The target is 8-oxo-dGTP diphosphatase from Spirochaetota: MSYSSSPVCRSVAGIALRKARVLVGRRKPGGALGGKWEFPGGKREPGESDEDALIREYDEEFGVAVAVGAFLGESQFVNGDKRYGLAALLVELQAEPAELREHDELRWVDAVGLVALDLAESDRALLPFVLPLLA

The starting design is a 94-residue minibinder: MTVFERTFEKGLRELREEGLRGVPEEELREILTVYMRAAIRRVRRAAGLSDEDVDDEDLAAIQASLASLTPEQRFVVADVYVRMLEDLDAALAQ

Computed backbone of the complex, before any changes:
């Protein structure tokens, strides 16, 4: 078996912190996840590291450079015989977001606000890794 | 018994009752110890006593404490943590 525990499809989520708040974005209407909140990120492309994927996704989505920090944890799901994964890594925004493409709102939320949001299920599974950082 | 001790013991009961019934007691205590530390930092910061941030040792402890849990069990941990924060905030407002 070539891949003992690797996900078939890997996405990355950036965890940007300001004091006791984290950045979340609401997906534009129209997709399966339309109207859901998430930690901004996206699918990793073939040959990318998690770091490179986050740098690319934040540039594409917000027109902003990021510094990528520590891996915090990941959520894994099985659907049939395929594995899906979402990895959370700290990011530091180097500027304020200048544009939005796939999101219609960005928000800085504290721990109580974060739990109350209608988060995508994969992102909700990351909460135990994120919530202690909002202390 | 202090408010911190009462909150910890309440959180432990809630974890046992709400989805971590099959998890060994010592593992539940380790999970809550990590989260209680974070809760205390938040409460102290809100009271103007400390603004310490989570460090690399805390990140590792969070990761280790969650390693054996299912996604559903992690949701329970997150819910219990938020209730602990609310309890501590309320106690300090007195």
């Amino acid at each position: 078996m070539s891949y003992s525990s690797s996900p078939v499809c890997r996405s990355v989520a950036g965890i940007a912190l300001r004091k006791a708040r984290v950045l979340v974005g609401r997906r534009k209407p129209g997709g399966a996840l339309g109207g859901k909140w998430e930690f901004p990120g996206g699918k990793r492309e073939p040959g990318e590291s998690d770091e490179d994927a986050l740098i690319r996704e934040y540039d594409e989505e917000f027109g902003v450079a990021v510094a990528v920090g520590a891996f915090l944890g990941e959520s894994q799901f099985v659907n049939g015989d395929k594995r899906y994964g979402l990895a959370a890594l700290l990011v530091e925004l180097q500027a304020e977001p200048a544009e939005l493409r796939e999101h219609d709102e960005l928000r800085w939320v504290d721990a109580v606000g974060l739990v109350a949001l209608d988060l995508a299920e994969s992102d909700r599974a990351l909460l135990p890794f994120v919530l202690p950082l909002l202390a | 018994m202090t408010v911190f001790e009462r909150t910890f013991e309440k959180g432990l009961r809630e974890l046992r009752e709400e989805g971590l019934r099959g998890v060994p007691e010592e593992e539940l205590r380790e999970i809550l110890t990590v989260y209680m530390r974070a809760a205390i930092r938040r409460v102290r910061r809100a009271a103007g006593l400390s603004d310490e941030d989570v460090d690399d040792e805390d990140l590792a402890a969070i990761q280790a404490s969650l390693a054996s849990l299912t996604p559903e069990q992690r949701f329970v941990v997150a819910d219990v943590y938020v209730r602990m924060l609310e309890d501590l905030d309320a106690a300090l407002a007195q």

The site is a largely hydrophobic surface around the target's C-terminal helix, including P128, F129, P132 and L133, with the terminal A135 and nearby F71 and L72. Binder helices 2, 3 and 4 gather around it. All structures and outcomes here are computed predictions, untested by experiment. Each mutant is made from, and compared with, the best design so far, called the parent.

## Mutant 1: R42Y

R42Y, in helix 2, is predicted to boost binding greatly. Both arginine and tyrosine rest against target A135, though the ring may fit these surroundings better. Nearby, binder R41 gains a hydrogen bond to the backbone of target P132 and binder R45 settles against A135, while binder Q63 loses its hydrogen bond to target L72. This mutant becomes the parent.

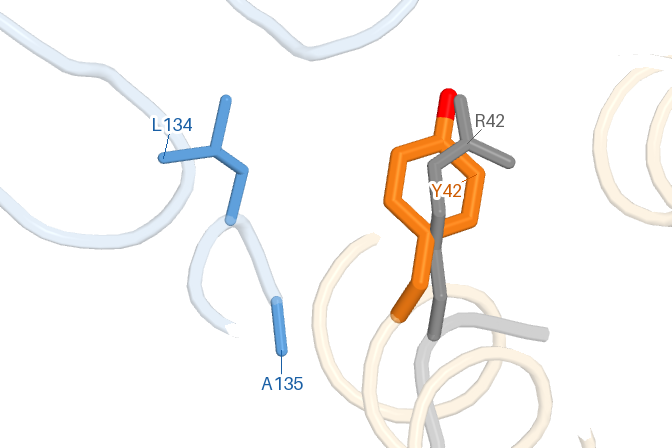
R42Y beside target L134 and A135, with the old side chain gray, the new one orange and target residues blue. Only one of the repeated predictions is pictured each time, with dashes for its possible hydrogen bonds; a bond that most other predictions lack is treated as absent in the text.

## Mutant 2: L59Q, R74P

Together, L59Q and R74P are predicted to be strongly deleterious. In the parent, L59 in helix 3 covers target L72 and L133, and R74 in helix 4 meets target P128. The mutant cannot be placed reliably on the target. A polar amide in a hydrophobic patch could be responsible, as could proline in a helix.

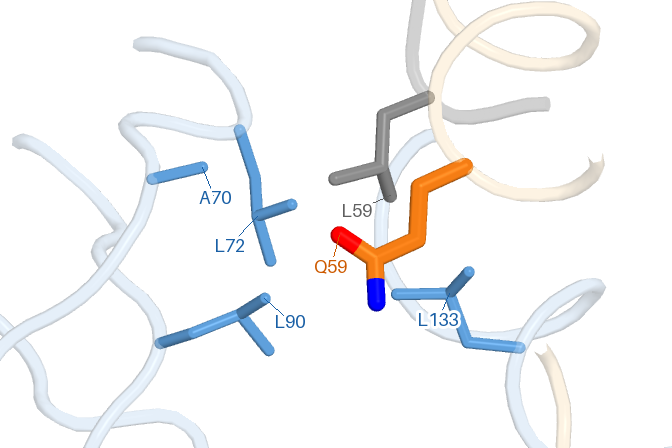
L59Q near target A70, L72, L90 and L133.

## Mutant 3: A38G, Y42R, L59I, R74K

Combining A38G, Y42R, L59I and R74K gives a far poorer predicted binder. The binder shifts, and all four positions lose steady contact with their target partners: P132, A135, the L72/L133 pair and P128, respectively. No single mutation can be blamed.

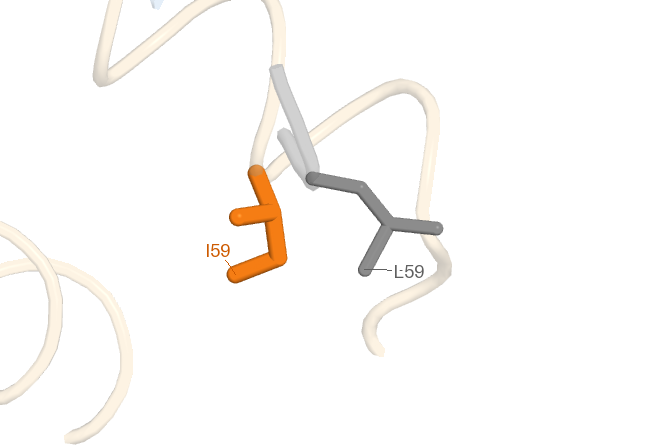
L59I, with the parent laid onto the new pose and no target residue close enough to draw.

## Mutant 4: R41L, R45M, V54Y, L85I

The predicted effect of R41L, R45M, V54Y and L85I is strongly negative. Binder Y54, in a loop, reaches target L17 as well as L133, while M45 still meets target A135 and I85 still grazes target A111. Leucine at 41 cannot make arginine's hydrogen bond to target P132 and only brushes A135, a loss that may outweigh the new contact.

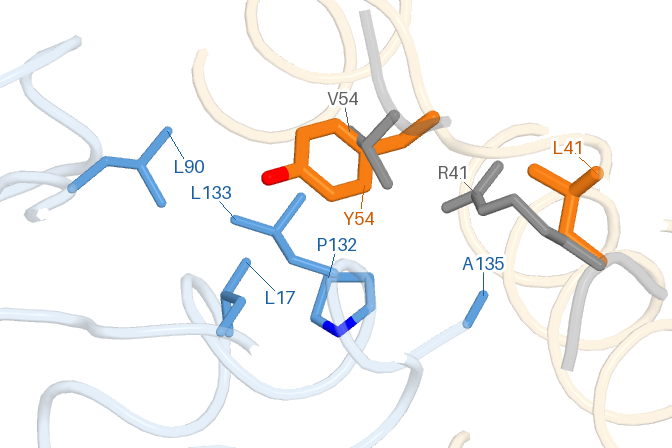
V54Y and R41L amid target L17, L90, P132, L133 and A135.

## Mutant 5: Y35M, R41Y, Q63L, F75D

Y35M, R41Y, Q63L and F75D are predicted to diminish binding sharply, and no dependable complex emerges. The first three replace side chains that hydrogen-bond to the target backbone at P128, P132 and F71, respectively. The fourth removes a ring lying against target R124 and A125. Any of these losses could matter.

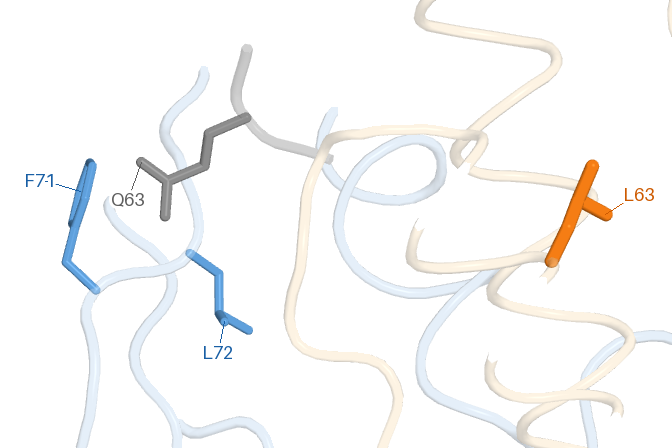
Q63L laid onto the parent's pose, beside target F71 and L72.

## Mutant 6: A78M

A78M alone makes a much poorer predicted binder. The parent's alanine, in helix 4, sits directly against target P128, and with methionine the binding mode becomes uncertain. There is probably too little room for a long side chain.

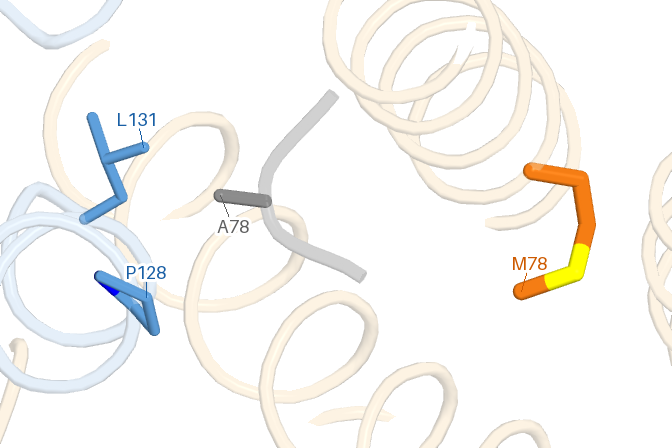
A78M laid onto the parent's pose, near target P128 and L131.

## Mutant 7: R45E, Q63K, L66S, L85A

R45E, Q63K, L66S and L85A are predicted to be highly deleterious as a set, leaving the binder's position unresolved. Serine would cover target P128 and F129 less well than leucine, and glutamate may be repelled by the terminal carboxylate of target A135. Neither effect can be separated from those at binder positions 63 and 85.

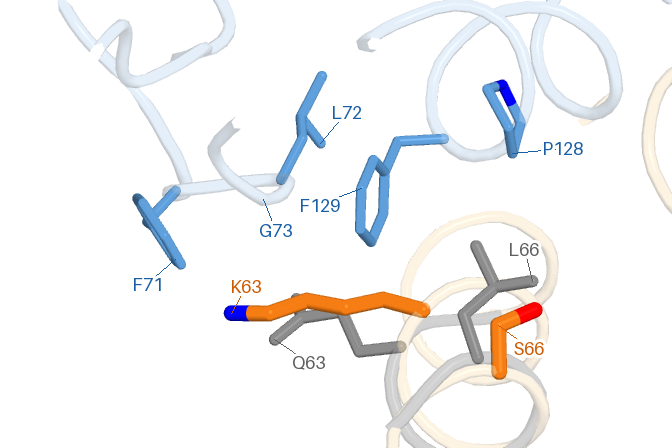
Q63K and L66S on the parent's pose, with target F71, L72, P128 and F129.

## Mutant 8: I62F

For I62F, in helix 3, the predicted effect is strongly negative. Isoleucine nestles against target F129 and P132, whereas the phenylalanine mutant finds no reliable placement. Both are hydrophobic, so the ring's size or shape is the likely problem.

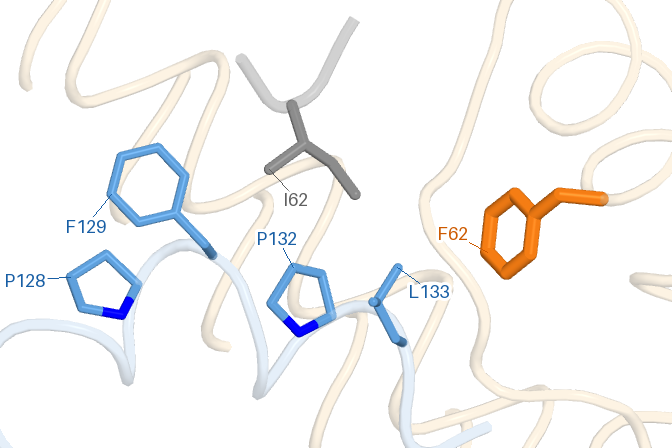
I62F on the parent's pose, among target P128, F129, P132 and L133.

## Mutant 9: L59A

L59A is predicted to diminish binding greatly. Trimming the leucine that touches target L72 and L133 leaves no well-defined complex. This single mutation suggests that the patch needs more hydrophobic bulk than a methyl group supplies.

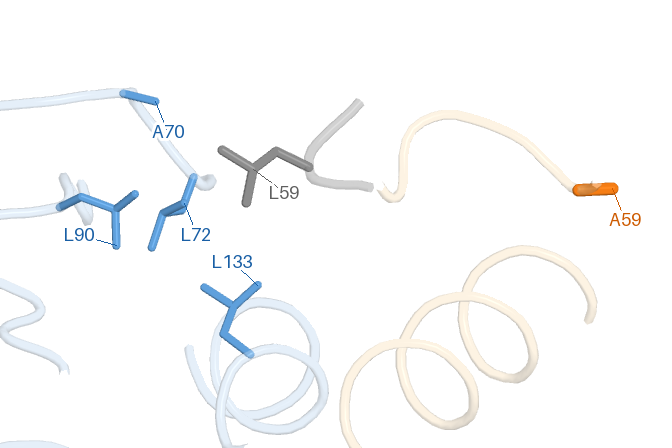
L59A on the parent's pose, near target A70, L72, L90 and L133.

## Mutant 10: I62M

I62M yields a far poorer predicted binder. Methionine nevertheless keeps the contacts with target F129 and P132. Binder Q63 trades packing against target L72 for a hydrogen bond to its backbone, and binder R74 reaches F129. These contacts do not explain the drop, although isoleucine's compact, branched shape may matter.

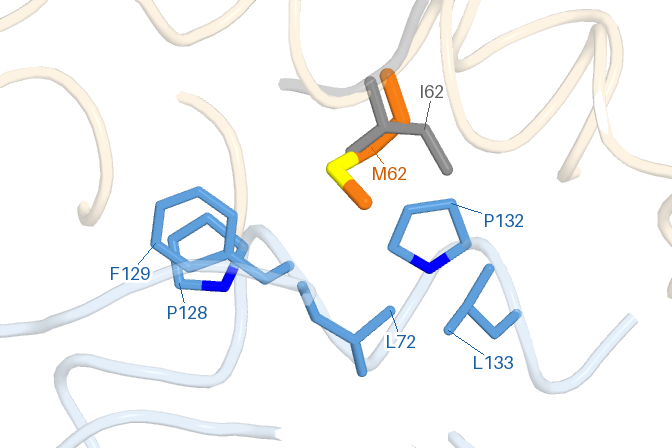
I62M among target L72, P128, F129, P132 and L133.

## Mutant 11: L59V, A78Y

Pairing L59V with A78Y is predicted to be severely deleterious, and the mutant's placement is uncertain. Valine has less reach toward target L72 and L133, and tyrosine probably crowds target P128. Both readings agree with the single mutations L59A and A78M.

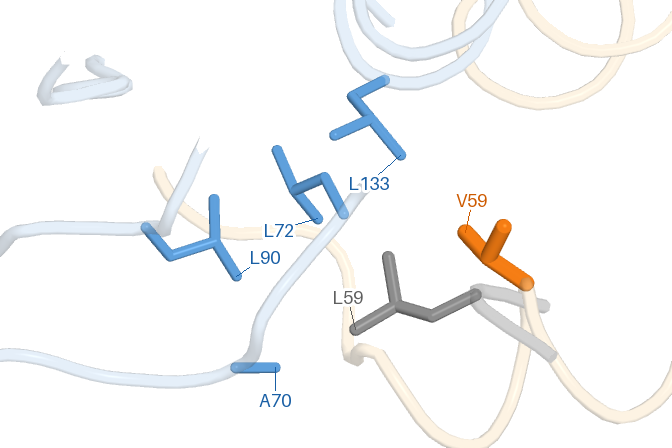
L59V on the parent's pose, near target A70, L72, L90 and L133.

## Mutant 12: L59I, Q63R

Pairing L59I with Q63R is predicted to be beneficial. Binder I59 holds target L72 but loses L133, and binder V82 loses target V115. R63 preserves the hydrogen bond to the backbone of target F71 and now lies against F71 as well as L72. Arginine's longer chain may supply the gain, but neither mutation is isolated. Both enter the parent.

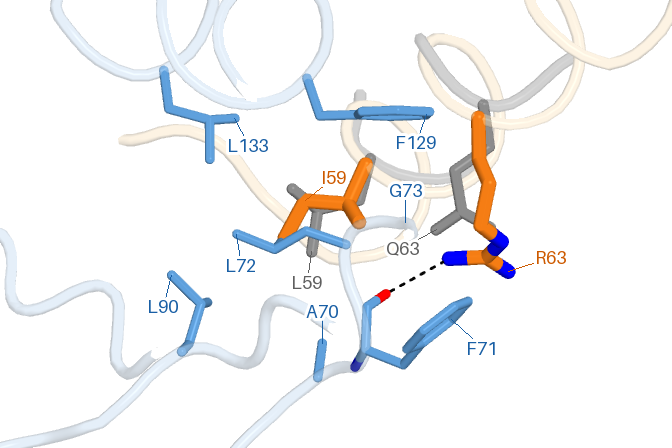
L59I and Q63R with target F71, L72, G73, F129 and L133.

## Mutant 13: T2S, Y42R, R63D, R74Y

T2S, Y42R, R63D and R74Y have a large negative predicted effect, with no trustworthy arrangement of the complex. Binder T2 has no lasting target contact to lose. Aspartate, however, cannot donate arginine's hydrogen bond to target F71, and the mutations facing target A135 and P128 may add to the cost.

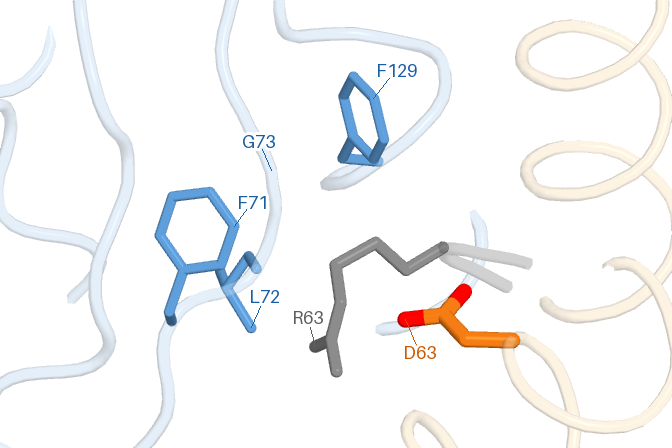
R63D on the parent's pose, beside target F71, L72, G73 and F129.

## Mutant 14: Y42R

On its own, the reversion Y42R is predicted to diminish binding sharply. Without the tyrosine against target A135, the binder has no clear placement. This parent appears to depend on the ring, although arginine reaches the same alanine in the starting design.

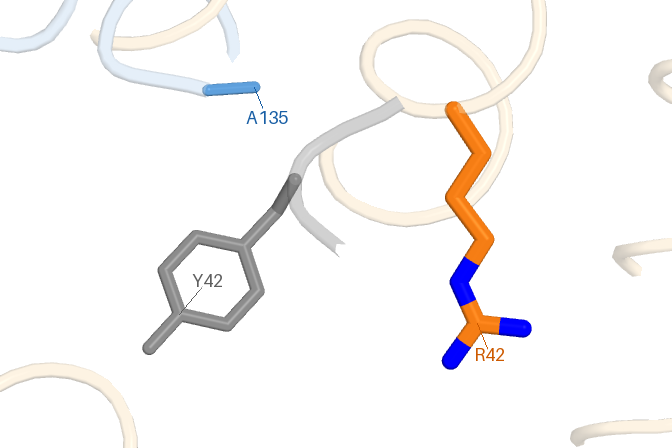
Y42R on the parent's pose, beside target A135.

## Mutant 15: Y35R, R41E, I59R, F75P

With Y35R, R41E, I59R and F75P, the mutant is a much poorer predicted binder and cannot be positioned with confidence. It replaces the hydrogen-bond donors to target P128 and P132, brings a charge to target L72, and puts proline into helix 4 opposite target R124. Each is a plausible cause.

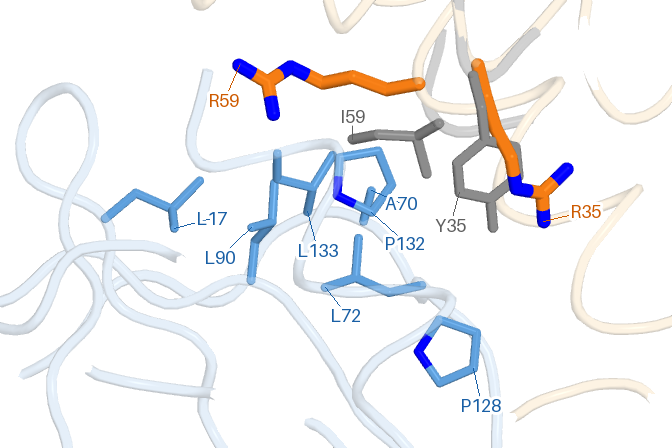
I59R and Y35R on the parent's pose, with target L72, P128, P132 and L133.

## Mutant 16: A38G, Y42R, D58F, F75Y

With A38G, Y42R, D58F and F75Y, the mutant is a better predicted binder. Where D58 in helix 3 has no stable contact, F58 covers target P132 and L133. G38 only skims P132, R42 retains target A135, and Y75 meets target A125 as well as R124. Binder R41 moves its hydrogen bond to the backbone of L133, and binder V82 regains target V115.

The added hydrophobic contact at 58 may compensate for losing Y42, perhaps with glycine making room, but the contributions cannot be separated. All four mutations are carried forward.

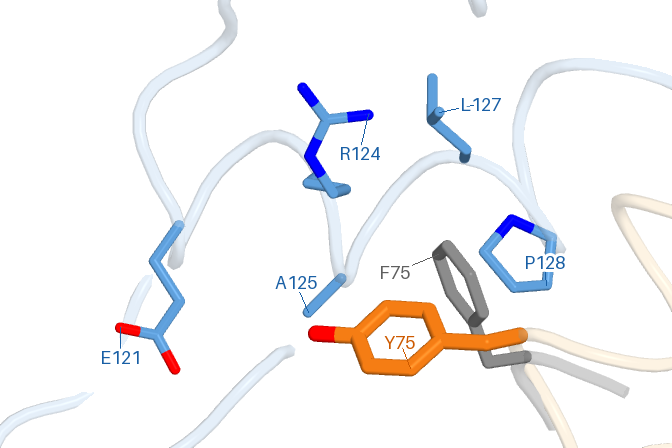
F75Y near target E121, R124, A125, L127 and P128.

## Mutant 17: L66W

L66W, in helix 3, is predicted to be strongly deleterious. Leucine fits against target P128 and F129, while tryptophan leaves the binding mode undetermined. Its double ring is probably too bulky for that space.

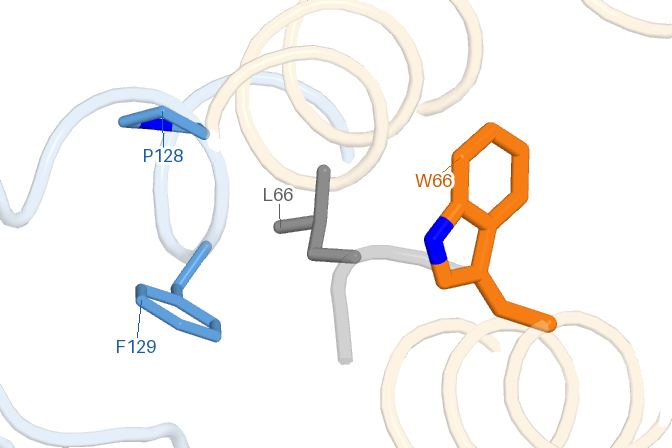
L66W on the parent's pose, beside target P128 and F129.

## Mutant 18: Y35H

The predicted effect of Y35H, in helix 2, is large and negative. Histidine keeps the contact with target P132 but loses the hydrogen bond to the backbone of target P128, probably because it cannot reach as far as tyrosine's hydroxyl. Binder R41 also loses its hydrogen bond to target L133.

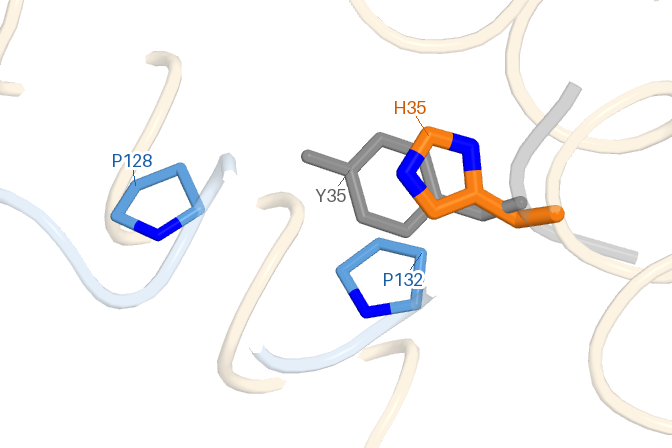
Y35H beside target P128 and P132.

## The final design

Mutant 16 is the best overall and a far better predicted binder than the starting design. It carries A38G, D58F, L59I, Q63R and F75Y, with position 42 back to arginine.

Its sequence is: MTVFERTFEKGLRELREEGLRGVPEEELREILTVYMRGAIRRVRRAAGLSDEDVDDEFIAAIRASLASLTPEQRYVVADVYVRMLEDLDAALAQ

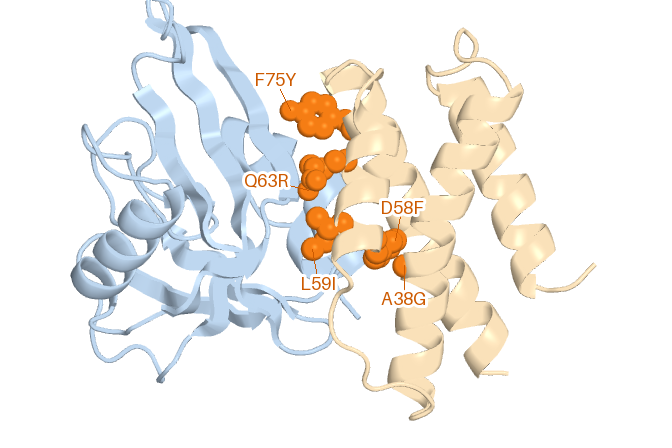
The final complex, with the target pale blue, the binder pale orange and side chains that differ from the start as orange spheres.

## What this target wants

The predictions favor closely fitted hydrophobic side chains over target L72, P128, F129, P132 and L133. On the binder, that means leucine or isoleucine at 59, isoleucine at 62, leucine at 66 and a small alanine at 78. Phenylalanine at 58 and tyrosine at 75 also belong to the best combination, though neither is tested alone.

Around this core, the predictions favor long hydrogen-bond donors that reach the target backbone: binder Y35, R41 and R63. Position 42 depends on context. Tyrosine is strongly preferred in both single-mutation comparisons, yet arginine serves well alongside G38, F58 and Y75.

The single mutants argue against enlarging binder positions 66 or 78, placing phenylalanine or methionine at 62, trimming 59 to alanine, or shortening the donor at 35. Polar residues at 59, acidic replacements for interface arginines and prolines in helix 4 also look unfavorable, though that evidence comes only from combined mutations.